A leucine on one of the target's helices lay at the heart of this site, within reach of both interface helices of the starting design. The target was a HEPN domain-containing protein from the Asgard group, possibly a single domain of it, and the binder was a 94-residue miniprotein.

Target: MFDTEEYNRWMNEANNTFKSAIVDKENGFYNWCCFKCHQAAEFAIKALLYGLGSTPFGNSLTKMVNDLKNQKMNVSLILTSCKKLDLHYIPSRYPNAHPTGSPFEYHDEKIAGDALENAKKILDFVEENKK

Starting binder: SIEESFEILEQYVETKGILELYGIDLSDRERAEGALEVLVRGLFDLEEIEYSEEEVKIVAKALVNAFNKGIDEGLSEEEEKEVAKEEFLELASQ

The two are predicted to dock like this:
Amino acid sequence: MFDTEEYNRWMNEANNTFKSAIVDKENGFYNWCCFKCHQAAEFAIKALLYGLGSTPFGNSLTKMVNDLKNQKMNVSLILTSCKKLDLHYIPSRYPNAHPTGSPFEYHDEKIAGDALENAKKILDFVEENKK
Amino acid sequence: SIEESFEILEQYVETKGILELYGIDLSDRERAEGALEVLVRGLFDLEEIEYSEEEVKIVAKALVNAFNKGIDEGLSEEEEKEVAKEEFLELASQ
């Protein structure tokens, strides 16, 4: 039995976070846009997993989407997007992930736009596959 | 571990597109390797995998070598993945 209330809690936060990522890109906060894209996708994938009665763990989109594959979903449509967003999780926030400088110096409008596109694919996939 | 390093390499061979977004020239091998070390280390941290800096460097170098060979020879994504695995094994054996 699908847990629609738990799904909605997580998906609502995913949608809110995605809107916030768009605002960050519009205001030149590109590294934060990338991080929020990862967070939005994470919340969306968790929404689907919790709705299905699973207990997702961790922050890796790639690992969690493999759990959806075990639920007989065709995740091939979003696997690349998950991998790309996972690349942003640490480098978007932590200066010591970079040899010099700060994360904001390593992100631009093109990188943020790619992150938004990948996050949207994941959110759309989750909406299309909810029960 | 060597097995976990293989998993990261195989799972993320598709990172070439991200390097292009960062404006990293794959023919500038030192810079490309450095950028990939950042990304690979981040993936190890995200996956909560214990690693050495040597493992990070070996994975990054294997990927750069495979991507450059893929460009030079017109390799498919699957062929690039196989090259990356071969490069990793060669480097890890040293």
């Amino acid at each position: 039995m699908f847990d629609t209330e738990e799904y909605n809690r997580w998906m609502n936060e995913a949608n809110n976070t995605f809107k916030s990522a768009i605002v960050d890109k519009e205001n030149g906060f590109y590294n934060w846009c990338c991080f929020k894209c990862h967070q939005a996708a994470e919340f969306a994938i968790k929404a689907l997993l919790y709705g299905l009665g699973s207990t997702p763990f961790g922050n890796s989109l790639t690992k969690m989407v493999n759990d959806l594959k075990n639920q007989k979903m065709n995740v091939s449509l979003i696997l690349t997007s998950c991998k790309k967003l996972d690349l942003h999780y640490i480098p978007s926030r932590y200066p010591n992930a970079h040899p010099t400088g700060s994360p904001f110096e390593y992100h631009d409008e093109k990188i943020a736009g790619d992150a938004l596109e990948n996050a949207k694919k994941i959110l759309d996939f989750v909406e299309e596959n909810k029960k | 571990s060597i097995e976990e390093s293989f998993e990261i390499l195989e799972q993320y061979v598709e990172t070439k597109g991200i390097l292009e977004l960062y404006g990293i020239d794959l023919s500038d091998r030192e810079r490309a390797e450095g950028a990939l070390e950042v990304l690979v280390r981040g993936l190890f941290d995200l996956e909560e995998i214990e690693y050495s800096e040597e493992e990070v460097k070996i994975v990054a170098k294997a990927l750069v070598n495979a991507f450059n060979k893929g460009i030079d020879e017109g390799l498919s994504e699957e062929e690039e993945k196989e090259v990356a695995k071969e490069e990793f094994l060669e480097l890890a054996s040293q």

All structures and outcomes here were computed, with each edit's effect inferred from how a prediction model rated the interface, and nothing was measured. Each mutant was made from, and compared with, the best design so far, called the parent.

## R41K

R41, on the binder's second helix, only grazed target A97. With lysine there, the mutant ranked level with the parent and was not kept. K41 held no lasting contact, and small gains and losses elsewhere suggested an interface that depended little on this side chain.

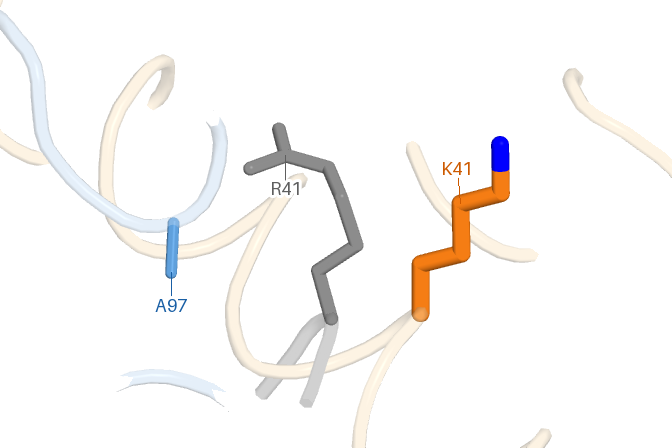
R41K beside target A97, with the old side chain in gray, the new one in orange and target residues in blue. The close-ups each come from a single predicted structure, whose polar contacts are dashed; the text goes by what most predictions agree on, which may be fewer bonds.

## Y22D

Binder Y22, at the end of the first helix, rested against target I111. Aspartate ranked worse, and the model could no longer place the binder with confidence. A short, charged side chain was probably a poor substitute for a ring covering a hydrophobic residue.

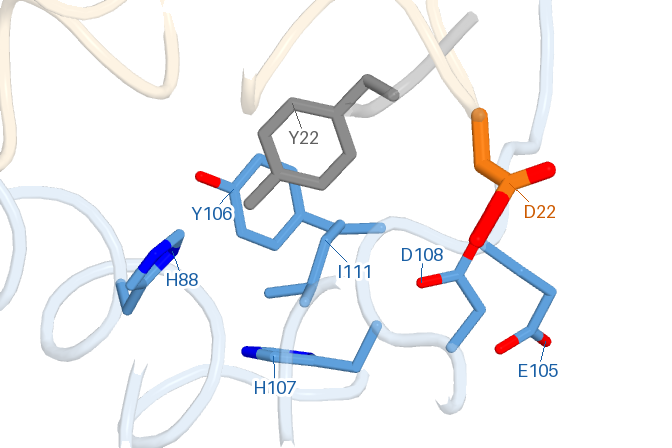
Y22D with target H88, H107, D108 and I111.

## I18K

One turn earlier, binder I18 lay against the central leucine, target L87. The lysine mutant was a poorer predicted binder and had no reliable docked position. The edit likely spoiled a hydrophobic contact while bringing positive charge near target K84.

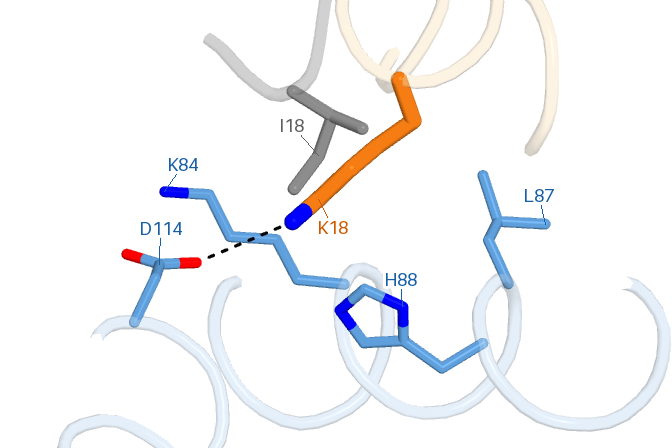
I18K with target K84, L87, H88 and D114.

## E14Y

E14, also on the binder's first helix, leaned on target K83. Tyrosine scored below the parent. The docking became uncertain, so no new contacts could be read, though a rigid ring may have fitted this polar edge less easily than a flexible chain.

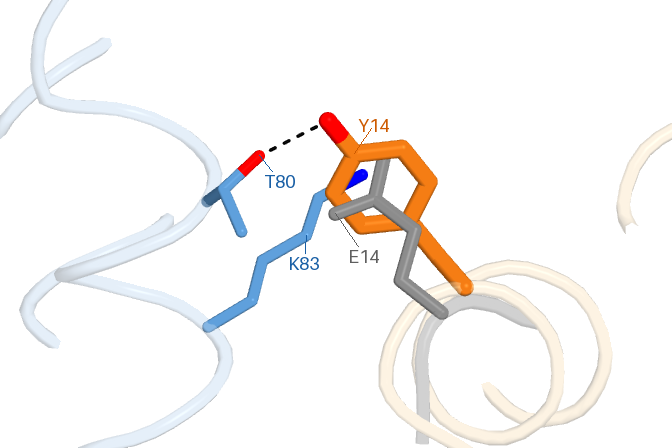
E14Y with target T80 and K83.

## Y22L and L46V

Binder Y22 touched target I111, while L46, on the second helix, nestled among target N59, S60, D86 and Y89. Together the edits were predicted to destabilize the complex. No trustworthy arrangement emerged. Both side chains stayed hydrophobic but shrank, so lost reach was a plausible cause at either position.

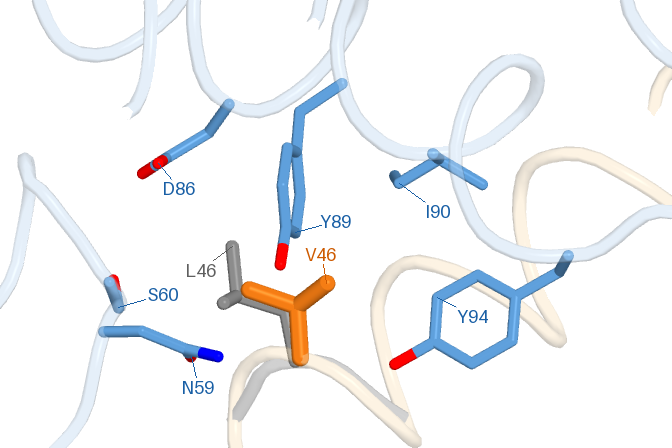
L46V with target N59, S60, D86 and Y89.

## G17E and E47Q

Binder G17, in the first helix, had no regular partner. E47, in the second, hydrogen-bonded to target S60 and formed a salt bridge with K63, but also sat near the like charge of D86. This mutant ranked better and became the parent.

E17 formed a salt bridge with target K84, and Q47 stayed against K63, giving up the earlier polar bonds along with the repulsion. The new charge pair, the relief near D86 or the replacement of a helix-weakening glycine could each have helped.

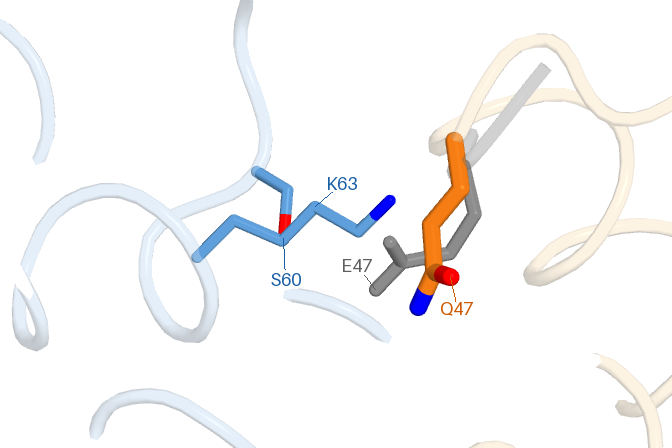
E47Q with target S60 and K63.

## L43F

From the second helix, binder L43 touched target D86 and L87. Phenylalanine made the design less likely to bind, by the model. F43 kept neither contact, and a new hydrogen bond from binder Q47 to target S60 did not compensate. The ring probably could not settle into the space leucine had filled.

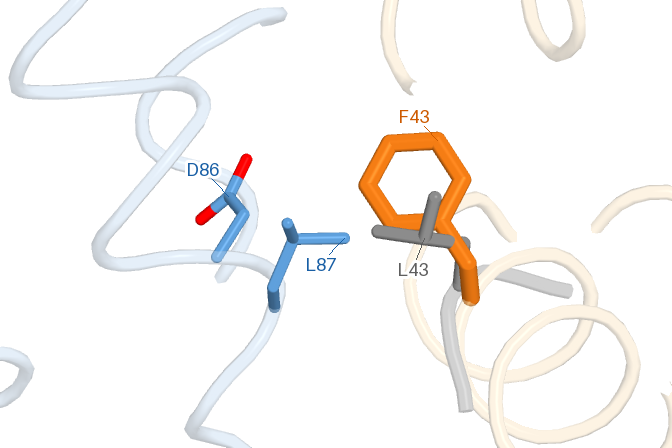
L43F with target D86 and L87.

## Q11N and E14R

On the binder's first helix, Q11 lay against target K83 and E14 brushed it. The double mutant scored far above the parent, and both edits were carried forward.

N11 made a backbone hydrogen bond with K83, while R14 just reached target T80. The unedited binder Y12 also came to touch target T62 and K83, hydrogen-bonding to T62. The helix may have seated better as a whole, but neither edit could be credited alone.

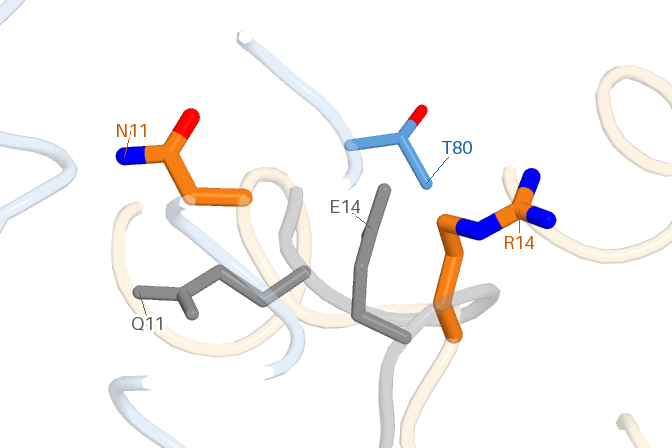
Q11N and E14R near target T80, with the old binder laid onto the new pose.

## E17M and Y22F

In this parent, binder E17 touched target K84 only lightly. Y22 sat among target P91, F104, H107 and I111 and hydrogen-bonded to H107. The mutant ranked far worse.

The binder moved on the target, leaving M17 against K84 and F22 against F104 and Y106, while binder Y12 lost its hydrogen bonds. Removing the charge, the hydroxyl or both may have loosened the first helix.

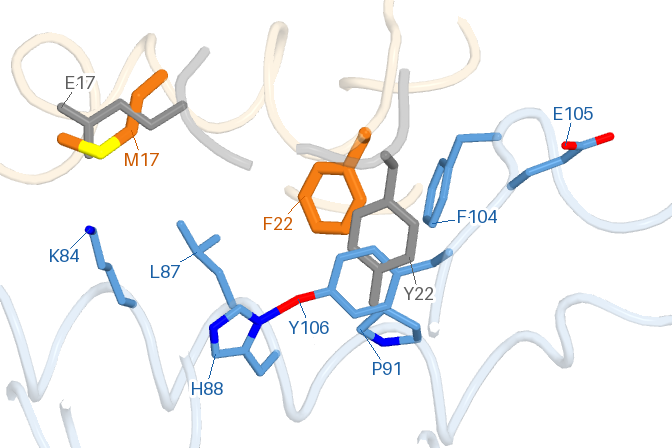
Y22F and E17M with target K84, H88, P91, F104 and Y106.

## L21Q and L39I

Binder L21, on the first helix, covered target K110, I111 and D114, and L39, on the second, met I90, P91 and F104. The pair was predicted to destabilize the complex greatly. Q21 retained only I111, and I39 lost I90. Both patches seemed to suit leucine's shape, although the two effects could not be separated.

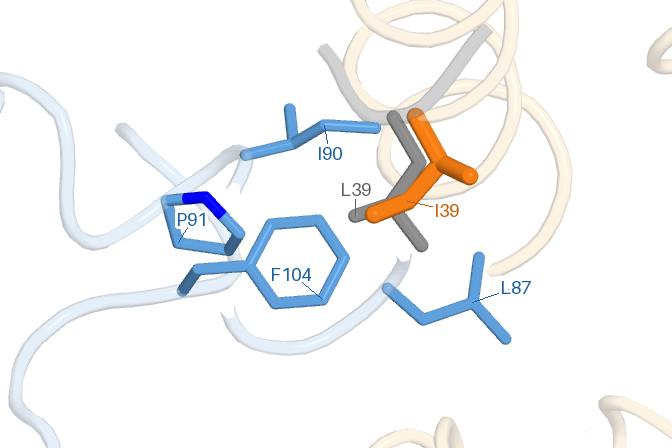
L39I with target L87, I90, P91 and F104.

## Q47Y

Binder Q47 rested on target K63. Tyrosine in its place gave a much poorer predicted binder. Y47 touched S60 as well as K63 and made a backbone hydrogen bond with the latter, but binder Y12 lost some contact with target T62, and binder L19 left F104. Fitting the ring may have strained the interface elsewhere.

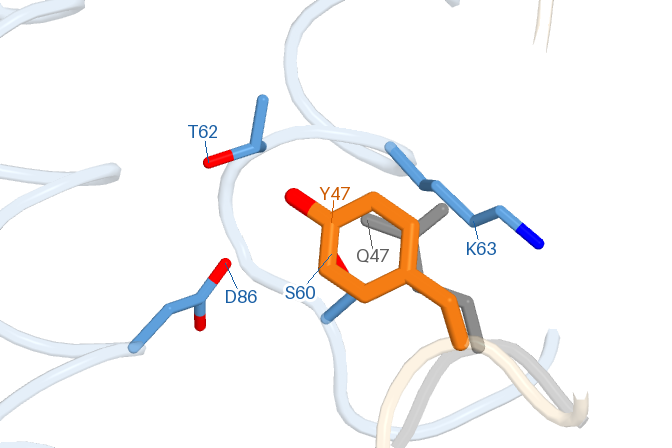
Q47Y with target S60, T62, K63 and D86.

## Y22H and L46R

Binder Y22 occupied its niche among target P91, F104, H107 and I111, and L46 its own among N59, S60, D86 and Y89. This mutant scored far below the parent. The model found no convincing placement for it. A smaller polar ring and a long charged chain could each have disrupted a close fit, even with D86 available to pair with arginine.

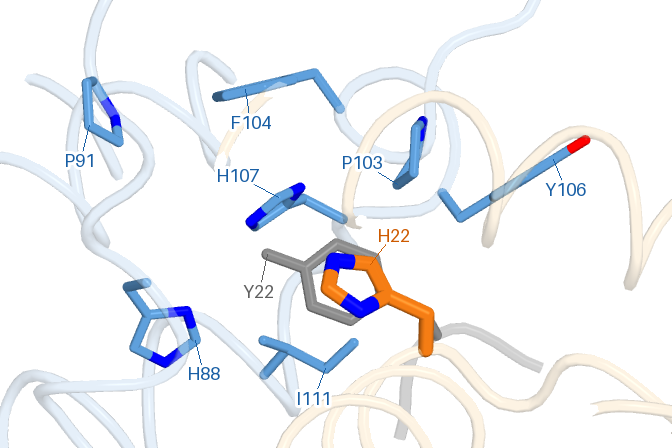
Y22H with target H88, P91, F104, H107 and I111.

## R14H and L21F

Binder R14 skimmed target T80, and L21 lay across K110, I111 and D114. The mutant ranked worse. H14 had no persistent partner, whereas F21 kept leucine's neighbors and added target H88. Binder E17 also ended up near target D114, a possible repulsion that could not be traced to either edit alone.

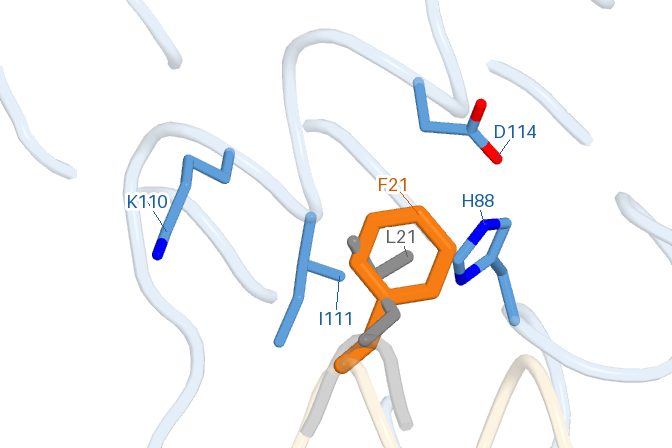
L21F with target H88, K110, I111 and D114.

## D45I

D45, on the binder's second helix, made no consistent contact in this parent. With isoleucine, the model judged the design much less likely to bind. I45 did reach target I90, but binder I18 lost target H88, and binder Y12 loosened from T62 and D86. The new hydrophobic contact may have drawn the binder away from a better fit.

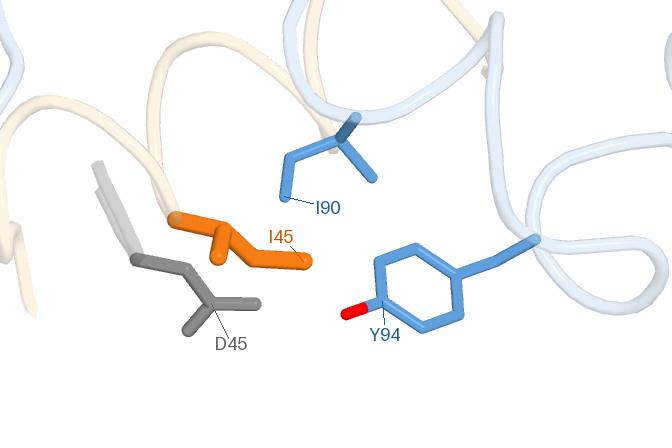
D45I with target I90 and Y94.

## Y12V

Binder Y12, on the first helix, hydrogen-bonded to target T62 and D86 and also touched K83 and L87. Valine was predicted to stabilize the complex, and this mutant became the parent.

V12 itself stayed clear of the target, and the hydrogen bonds from binder N11 and Y22 to K83 and H107 disappeared. However, binder T15 now lay against target K83 and K84, and binder E17 against K84. Removing the ring probably let this stretch of helix settle closer. It also suggested that lost Y12 contacts had not themselves caused the earlier declines.

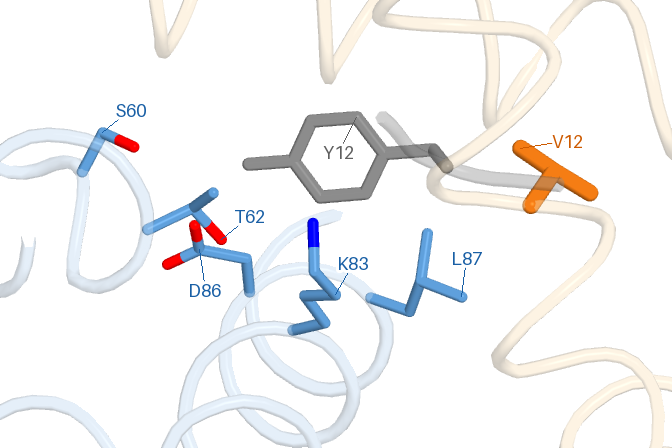
Y12V with target T62, K83, D86 and L87.

## E17T

Binder E17 now lay along target K84 and formed a salt bridge with it. Threonine ranked far worse. T17 hardly reached the lysine, so this single edit supported the value of a long, acidic side chain here, though threonine's weaker helix preference may also have mattered.

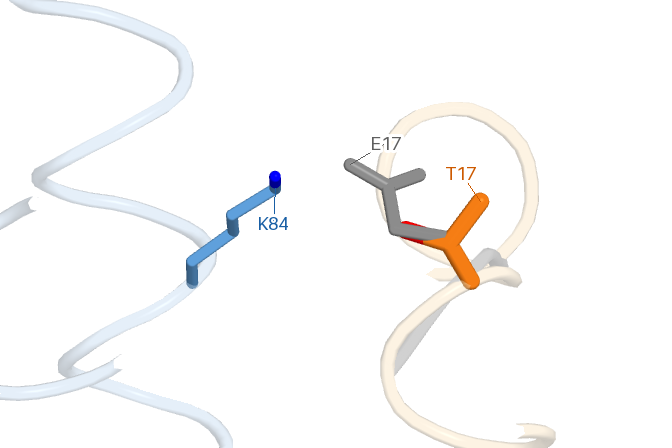
E17T with target K84.

## I24H

I24, in the loop between the binder's first two helices, sat against target P103 and F104. The histidine mutant scored well below the parent, by a large margin. H24 lost both partners and the binder slid, breaking the salt bridge between its E17 and target K84. New contacts with target N96, A97 and K63 did not offset this. Isoleucine had probably served as a hydrophobic anchor on the target loop.

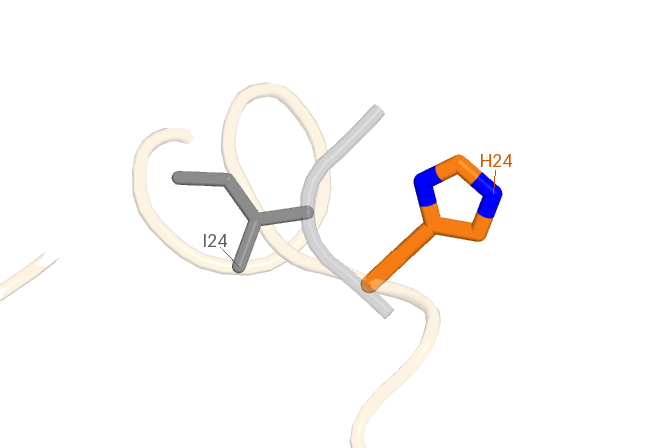
I24H, with the old binder laid onto the new pose and no target residue close enough to draw.

## R31H and L46Y

On the second helix, binder R31 hydrogen-bonded to the backbone of target G101, and L46 sat among N59, S60, D86 and Y89. The result was a far poorer predicted binder.

H31 lost touch with the target. Y46 kept leucine's neighbors, reached I90 and hydrogen-bonded to H38, D86 and the N59 backbone, while binder Y22 lost target P91. Either the missing arginine bond or the cost of accommodating tyrosine may have outweighed those gains.

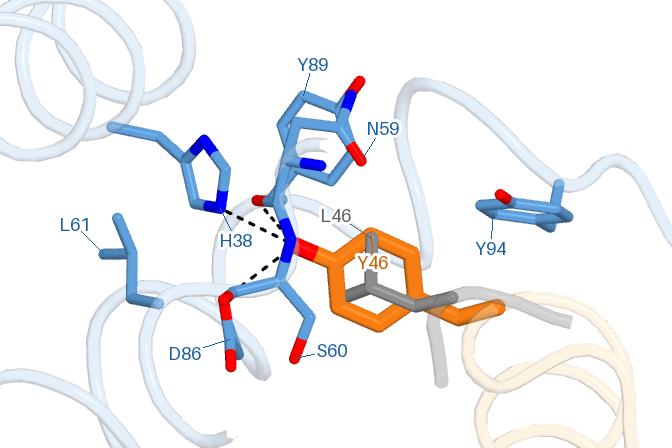
L46Y with target H38, N59, S60, D86 and Y89.

## What the predictions favored

The best design was the Y12V mutant, which also carried Q11N, E14R, G17E and E47Q. It ranked far better than the start, with a confidently predicted interface.

Final binder: SIEESFEILENVVRTKEILELYGIDLSDRERAEGALEVLVRGLFDLQEIEYSEEEVKIVAKALVNAFNKGIDEGLSEEEEKEVAKEEFLELASQ

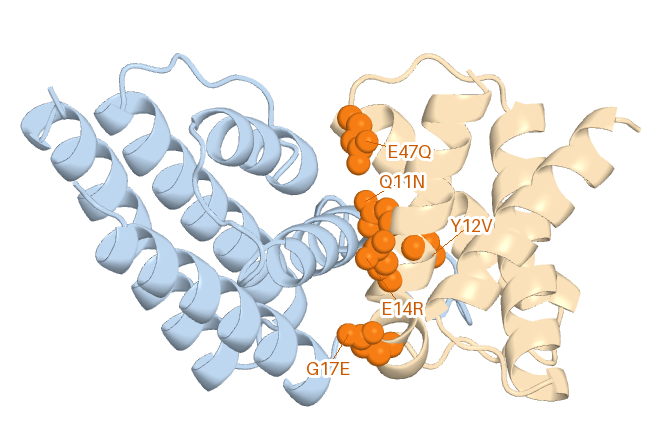
The final complex, with the target in pale blue, the binder in pale orange and side chains that differ from the start as orange spheres.

The predictions favored aliphatic side chains on the target's hydrophobic patches: binder I18 and L43 around L87, and binder I24 against P103 and F104. Binder Y22 supplied a broad ring among target H88, P91, F104, H107 and I111, with a hydrogen bond to H88. Leucines at binder positions 21, 39 and 46 and arginine at 31 also stayed, although they were only ever changed in pairs.

Around the rim, the model preferred glutamate at binder position 17 facing target K84, and valine over tyrosine at 12. Binder N11 and R14 beside target K83, and neutral Q47 near K63 and D86, came from favorable paired edits. The predictions disfavored charged or polar replacements at binder positions 18, 22 and 24, aromatic rings at 14, 43 and 47, and isoleucine at 45. Extra contacts at one residue often came with a worse ranking, so the fit of both helices together appeared to matter more.